The antibody Fv covered a surface of an Acidithiobacillus FeoA family protein made up of a proline-rich N-terminal segment, the short helix that follows it, and neighbouring loop, helix and strand residues. All structures and binding outcomes described here were predicted computationally, and none was measured.

Target sequence: MNSSIISPPEPLFIGDLRPGDHARVLEITGGKIMQQRLGMLGIRRDTLVRVVHGPGKRGAVLQVGGARVALGWGVIQRVRVAIIPTESPHTGEKT

Starting Fv: VH: EVQLQQSGAELVKPGASVKLSCTASGFTIATYFIHWVKQRPEQGLEWIGRIFLVLGYIRYDPKFQGKATITADTSSNSAYLQVSSLTSEDTAVYYCARVKAGRPGLAYWGQGTSVTVSS VL: DIQMTQTTSSLSASLGDRVTISCRASQDVIGRLNWYQQKPDGTVKLLIYYADKLESGVPSRFSGSGSGTDYSLTISNLEQEDVATYFCQQNVLSQYTFGGGTKLEIK

Co-folded model of the target and the binder:
Amino acid sequence: MNSSIISPPEPLFIGDLRPGDHARVLEITGGKIMQQRLGMLGIRRDTLVRVVHGPGKRGAVLQVGGARVALGWGVIQRVRVAIIPTESPHTGEKT
Amino acid sequence: EVQLQQSGAELVKPGASVKLSCTASGFTIATYFIHWVKQRPEQGLEWIGRIFLVLGYIRYDPKFQGKATITADTSSNSAYLQVSSLTSEDTAVYYCARVKAGRPGLAYWGQGTSVTVSS
Amino acid sequence: DIQMTQTTSSLSASLGDRVTISCRASQDVIGRLNWYQQKPDGTVKLLIYYADKLESGVPSRFSGSGSGTDYSLTISNLEQEDVATYFCQQNVLSQYTFGGGTKLEIK
Repeated sequence: MNSSIISPPEPLFIGDLRPGDHARVLEITGGKIMQQRLGMLGIRRDTLVRVVHGPGKRGAVLQVGGARVALGWGVIQRVRVAIIPTESPHTGEKT
Repeated sequence: EVQLQQSGAELVKPGASVKLSCTASGFTIATYFIHWVKQRPEQGLEWIGRIFLVLGYIRYDPKFQGKATITADTSSNSAYLQVSSLTSEDTAVYYCARVKAGRPGLAYWGQGTSVTVSS
Repeated sequence: DIQMTQTTSSLSASLGDRVTISCRASQDVIGRLNWYQQKPDGTVKLLIYYADKLESGVPSRFSGSGSGTDYSLTISNLEQEDVATYFCQQNVLSQYTFGGGTKLEIK
């Protein structure tokens, strides 16, 4: 079981990702109120996310489980992440 | 110790391309973002882009999109910057740099490569 | 794109002075602001990251402050070795924009 997380040691935030990127949440560096609000949206340490739209000046839209979640500019720069490499689609299993 | 050693000065003609190298010692280049920065004579610093080779994750400043190409190679432990369609505005010193693990900011810099574009 | 402005392009001060170099962003950079020193020989050194965190090995006479769009680098007890050009840089949204620089000279 490999490639679950491959990320540079440079701190990366949701705001550093590109559309389509998959990531794991490492840390929410905002205050307690932000952590509580994100938790209510299903976003906490180890949450898997995918960028649907953005990031940009107006924030980003993430796929979190079965839901799309819109996050503002300040939030996307305070959620630290590790990039998860995407696997190619499999039409069958390969080794 | 962490070091970034850059290739030697280049004197090139307008319209040509140049490929500059940045070789890492003390770390594996593929596992860090390597950044490229341009400085024209008597001018400020301009960020060109960065590469994280393991994931092929490359980003350019829009001003350099199509002008600069960043690559890297694990076998030589090197990153490369190619600048195409050279003009006098490309005359500059080009630096490579990386951050320290766990914090932002470009803490390690190469010595720079001077590129002079002259007709 | 985010623009970084250092309105003072050169600054002259005396040994022992306290100087402040300003940096303004065109939009909120939320403290993602670094300061660099470039010596006359071209050598570049990181001084400050996250607006106010001192990089290891940097003298404590250097300090950073600010939030939102307005940031400052302060050098207290100015020394001859501080002759350099100082650049701010923001790094939000994977944009790494430098300010134009402020050249500091000792008179």

Numbering is sequential along each chain, and residues without a heavy-chain or light-chain label belong to the target. Initially, the heavy chain lay along I6 to L12 and reached I83, while the light chain covered D16, W73 and Q77. Each mutant was compared with its parent, the best design up to that point.

Heavy-chain F52W + heavy-chain R103Q + light-chain R32D replaced, respectively, a phenylalanine lying against I6, S7 and P8, an arginine grazing P11, and an arginine that touched F13 and hydrogen-bonded to the Q77 backbone. Given these mutations, binding was expected to be greatly diminished, and the parent was kept. The mutant could not be placed reliably on the target, leaving the cause unresolved.

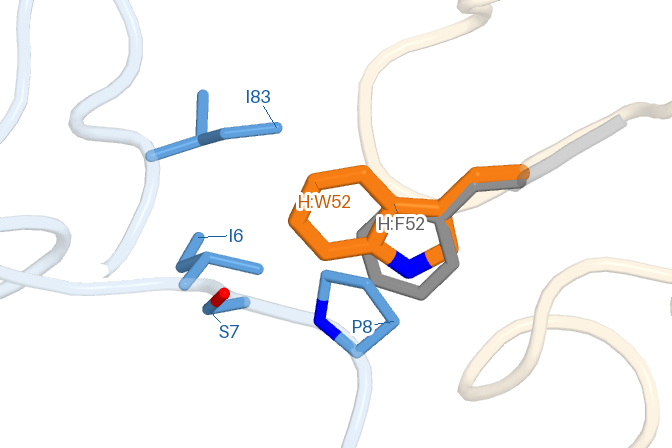
Heavy-chain F52W is overlaid on the parent's pose near I6, S7, P8 and I83, with the old side chain gray, the new one orange and target residues blue. Dashes in these pictures mark polar contacts in a single prediction; the text counts only contacts that most of the models share.

Heavy-chain F33R + V99A + G102V altered a phenylalanine contacting P8, E10 and L12, a valine against E10, and a glycine sharing a backbone hydrogen bond with P9. Applied to the parent, the set disfavored predicted binding and was dropped. The arginine paired with E10, but the pose shifted and E10 lost its bonds to heavy-chain H35 and R50. The new salt bridge may have been a poor substitute for that network, although the P9 bond also disappeared.

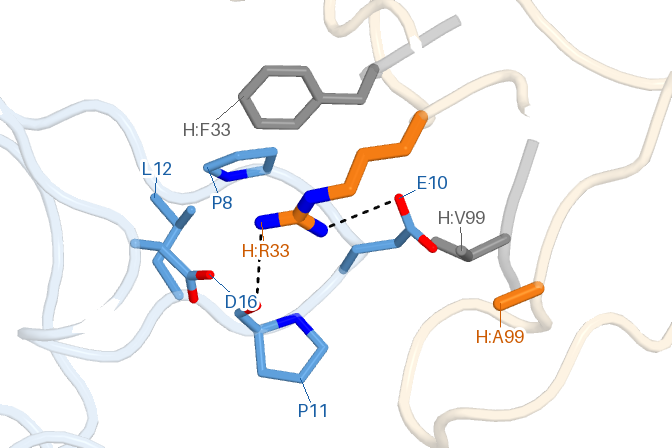
Heavy-chain F33R + V99A is shown with P8, E10, P11 and L12.

Heavy-chain G56S changed a residue with no persistent target contact. The mutant was predicted to bind about equally well and was not retained. The serine only brushed H90, and light-chain Q27 lost contact with K57.

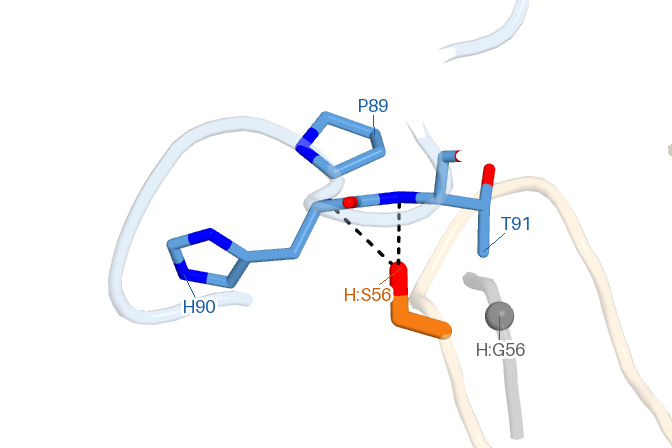
Heavy-chain G56S is shown beside P89, H90 and T91.

Heavy-chain F52Y + heavy-chain G56S + light-chain S94G combined that mutation with changes to the phenylalanine over I6 to P8 and to a serine hydrogen-bonded to D16. Predicted affinity was gained, and this mutant became the parent. The tyrosine still rested on I6 and P8, the glycine preserved a backbone bond to D16, and the heavy-chain I58 backbone now bonded to R18. Since heavy-chain G56S alone was neutral, the benefit probably involved one or both of the other mutations.

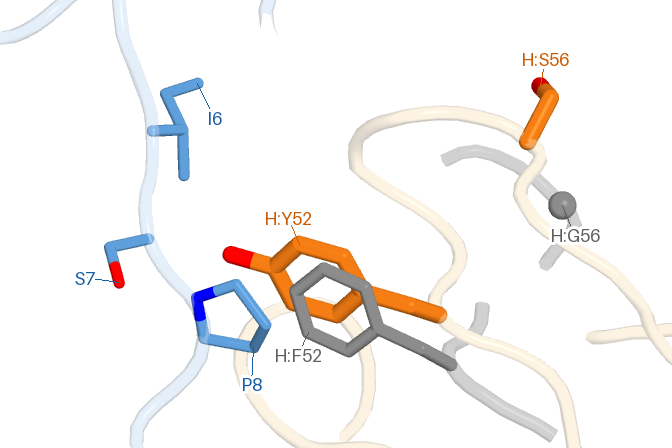
Heavy-chain F52Y + G56S is shown with I6, S7 and P8.

Light-chain V92Y replaced a valine that sat against Q77. The computed binding call was a large loss, so the valine stayed. The tyrosine scarcely reached Q77, light-chain L93 left G15, and heavy-chain I58 and R59 lost hydrogen bonds to the target's R18 and D16, respectively. Despite some new contacts elsewhere, the rigid ring apparently fitted poorly and disturbed the wider interface.

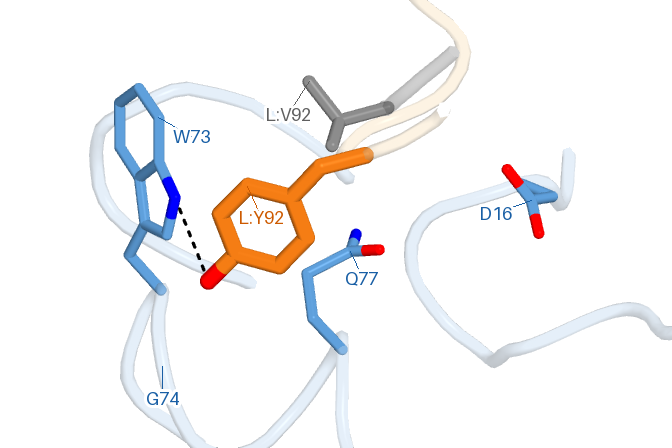
Light-chain V92Y is shown among D16, W73, G74 and Q77.

Light-chain Y50M removed a ring that only skimmed P11. Binding was expected to be unaltered, and the parent stood. The methionine made no lasting contact, consistent with a peripheral position.

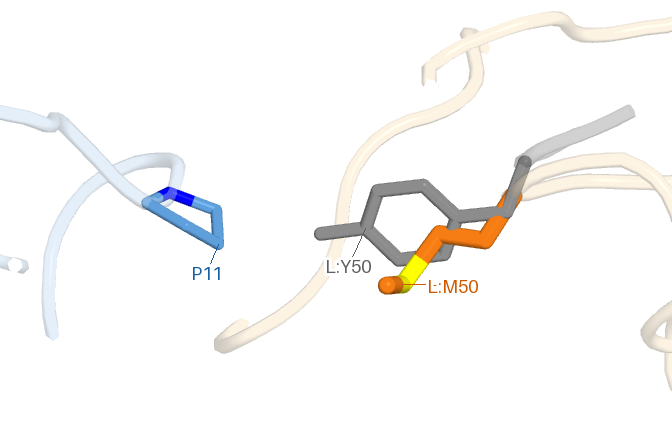
Light-chain Y50M is shown near P11.

Heavy-chain L55T shortened a side chain resting on I83 and P85. The mutation favored binding in the model and was carried forward. Threonine kept both contacts, and the light-chain L93 backbone gained a hydrogen bond to D16. A smaller, more polar residue may have let the Fv settle better, but the local contacts did not explain the gain.

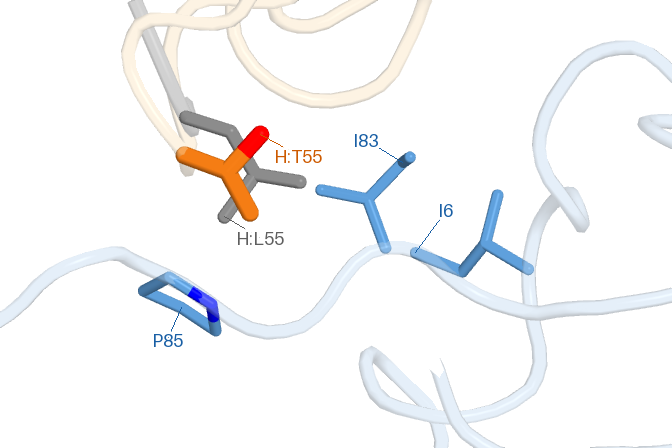
Heavy-chain L55T is shown with I6, I83 and P85.

Light-chain L93A + Y96F trimmed a leucine that touched G15, P55, G56 and W73, and removed a hydroxyl bonded to E10. The mutant was predicted to bind worse and was discarded. Alanine retained only W73, phenylalanine hardly met E10, and heavy-chain Y57 lost its bond to D21. Reduced nonpolar packing, a less well satisfied carboxylate, or both could account for the decline.

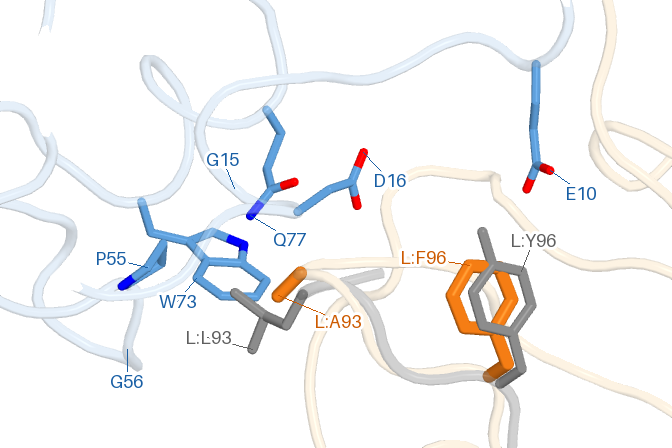
Light-chain L93A + Y96F is shown with E10, G15, P55, G56 and W73.

Heavy-chain G102F + heavy-chain R103F + light-chain L93S changed the same leucine, along with a glycine loosely touching P8, P9 and P11 and the arginine near P11. Modelled affinity fell sharply, and the parent was kept. Heavy-chain F102 engaged P9, whereas heavy-chain F103 remained marginal. The serine hydrogen-bonded to D16 and Q77 but lacked the leucine's packing, which suggested that polar bonds could not replace it, though the added rings may also have contributed.

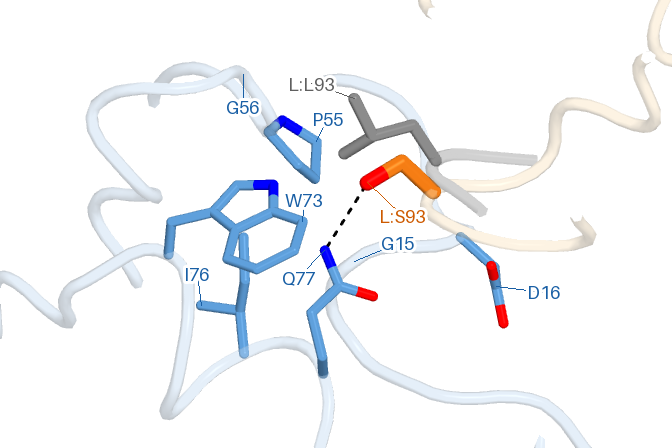
Light-chain L93S is shown with D16, P55, W73 and Q77.

Heavy-chain T55K + light-chain V92G replaced the threonine on I83 and P85 and a valine that, in this parent, touched W73. The predicted result was a loss, and neither mutation was kept. Lysine held only P85, glycine made just glancing contacts with D16 and Q77, and light-chain R32 lost its bond to the Q77 backbone. Thinner packing at either site was a plausible cause.

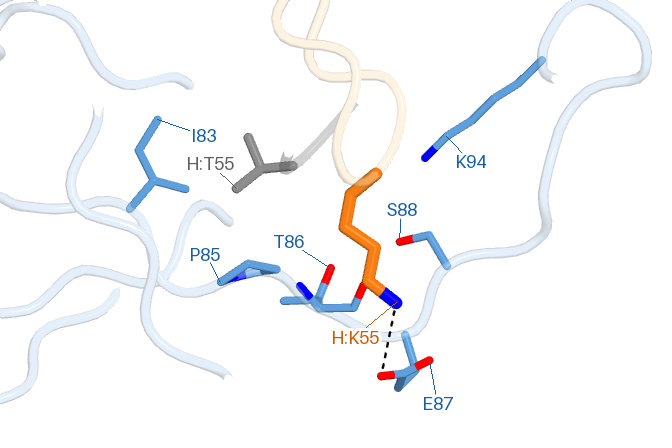
Heavy-chain T55K is shown near I83, P85, T86 and E87.

Heavy-chain Y52H + light-chain L93I + light-chain G94S altered a tyrosine now lying on P9, the leucine spanning G15, P55, G56 and W73, and the glycine bonded to D16. The model expected diminished binding, so the parent remained. Histidine touched P8, isoleucine reached only W73 and Q77, and both mutated light-chain positions lost their backbone bonds to D16. Branching near the backbone, or loss of glycine's flexibility, may have repositioned this loop.

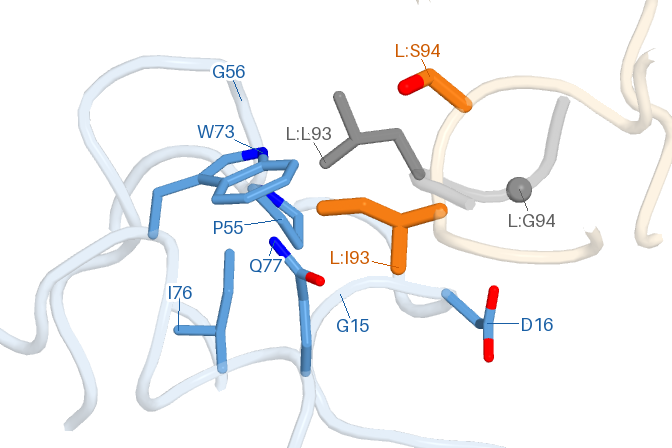
Light-chain L93I + G94S is shown with G15, D16, W73 and Q77.

Heavy-chain R103K + light-chain I30R + light-chain L93D replaced the arginine near P11, an isoleucine against Q77, and the leucine on the W73 patch. Together they strongly disfavored predicted binding and were rejected. In a shifted pose, light-chain R30 paired with E27, light-chain D93 paired with R78, and heavy-chain T55 left I83 and P85. A carboxylate is costly to bury on a largely nonpolar patch, which may have encouraged the move.

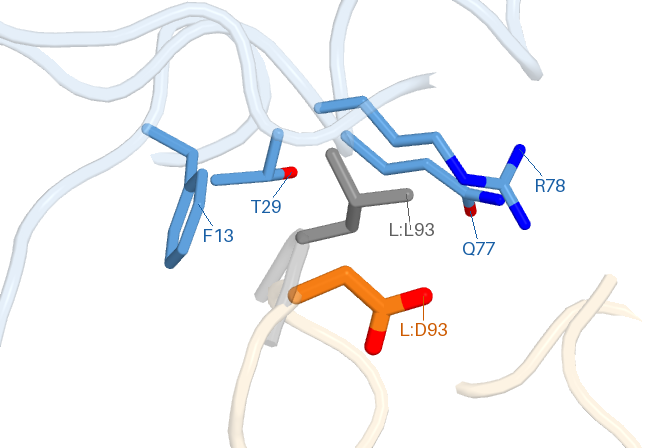
Light-chain L93D is shown with F13, T29, Q77 and R78, with the parent overlaid on the mutant's pose.

Light-chain V92M + L93W exchanged the valine on W73 and the leucine contacting G15, P55, G56 and W73. The mutant was predicted to bind better and became the parent. Tryptophan kept the leucine's contacts, including the backbone bond to D16, and extended to I76 and Q77. Methionine lay against Q77, while light-chain R32 traded F13 and Q77 for a salt bridge with D16. The broad indole probably covered the patch more fully, although neither mutation was tested alone.

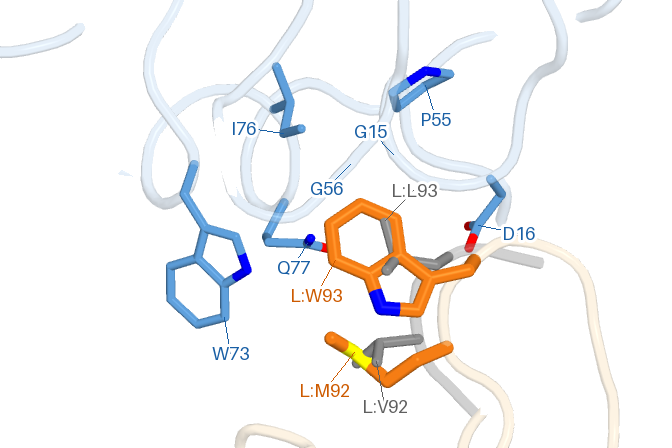
Light-chain V92M + L93W is shown with G15, P55, W73, I76 and Q77.

Heavy-chain T31N changed a threonine at the fringe of P9. Computed affinity was neither gained nor lost, and the mutation was not adopted. Asparagine made equally slight contact, probably too little to matter.

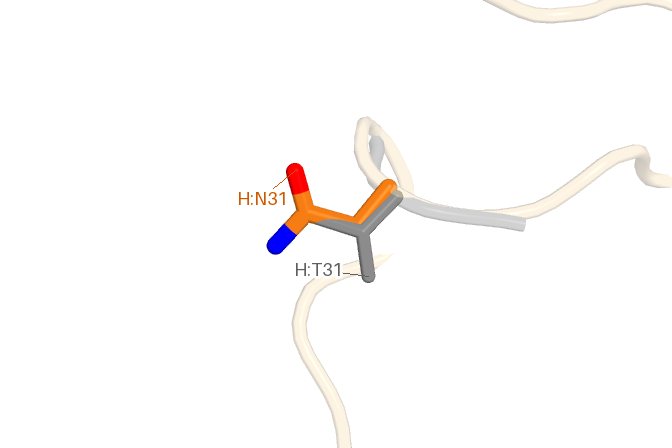
Heavy-chain T31N is shown with no target residue close enough to be drawn.

Heavy-chain L53P + A101K replaced a leucine without stable target contact and an alanine that brushed P9. The modelled binding call was no change, and the parent was retained. Proline stayed clear of the target, lysine lay against P9, and heavy-chain F33 lost contact with L12, so small effects may have cancelled.

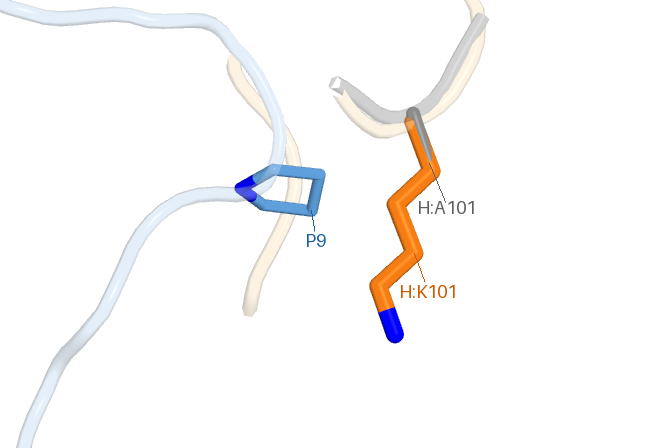
Heavy-chain A101K is shown beside P9.

The best design overall carried heavy-chain F52Y + L55T + G56S and light-chain V92M + L93W + S94G. It had a confidently modelled interface and was predicted to bind far better than the starting Fv.

Final Fv: VH: EVQLQQSGAELVKPGASVKLSCTASGFTIATYFIHWVKQRPEQGLEWIGRIYLVTSYIRYDPKFQGKATITADTSSNSAYLQVSSLTSEDTAVYYCARVKAGRPGLAYWGQGTSVTVSS VL: DIQMTQTTSSLSASLGDRVTISCRASQDVIGRLNWYQQKPDGTVKLLIYYADKLESGVPSRFSGSGSGTDYSLTISNLEQEDVATYFCQQNMWGQYTFGGGTKLEIK

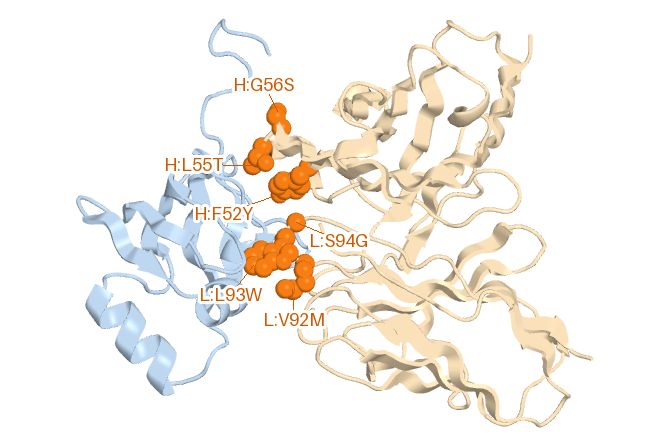
The whole final complex is shown with the target pale blue, the binder pale orange and side chains that differ from the start as orange spheres.

Taken together, the predictions favored a binder that surrounded E10 with polar partners (heavy-chain H35, heavy-chain R50 and light-chain Y96) and laid aromatic rings at heavy-chain positions 32, 33 and 52 against P8 and P9. Threonine was preferred to leucine at heavy-chain 55, beside I83 and P85, with heavy-chain Y57 bonding to D21 nearby. In the light chain, the favored combination placed a large hydrophobic residue, ideally tryptophan, at position 93 across G15, P55, G56, W73 and I76. It was flanked by a flexible methionine at 92 and a glycine at 94, whose backbone joined light-chain R32 in engaging D16.

The predictions argued against tyrosine at light-chain 92. On evidence from combined mutations only, they also disfavored small, polar or beta-branched residues at light-chain 93, an acidic residue at light-chain 32, and changes that stripped E10 of its existing partners.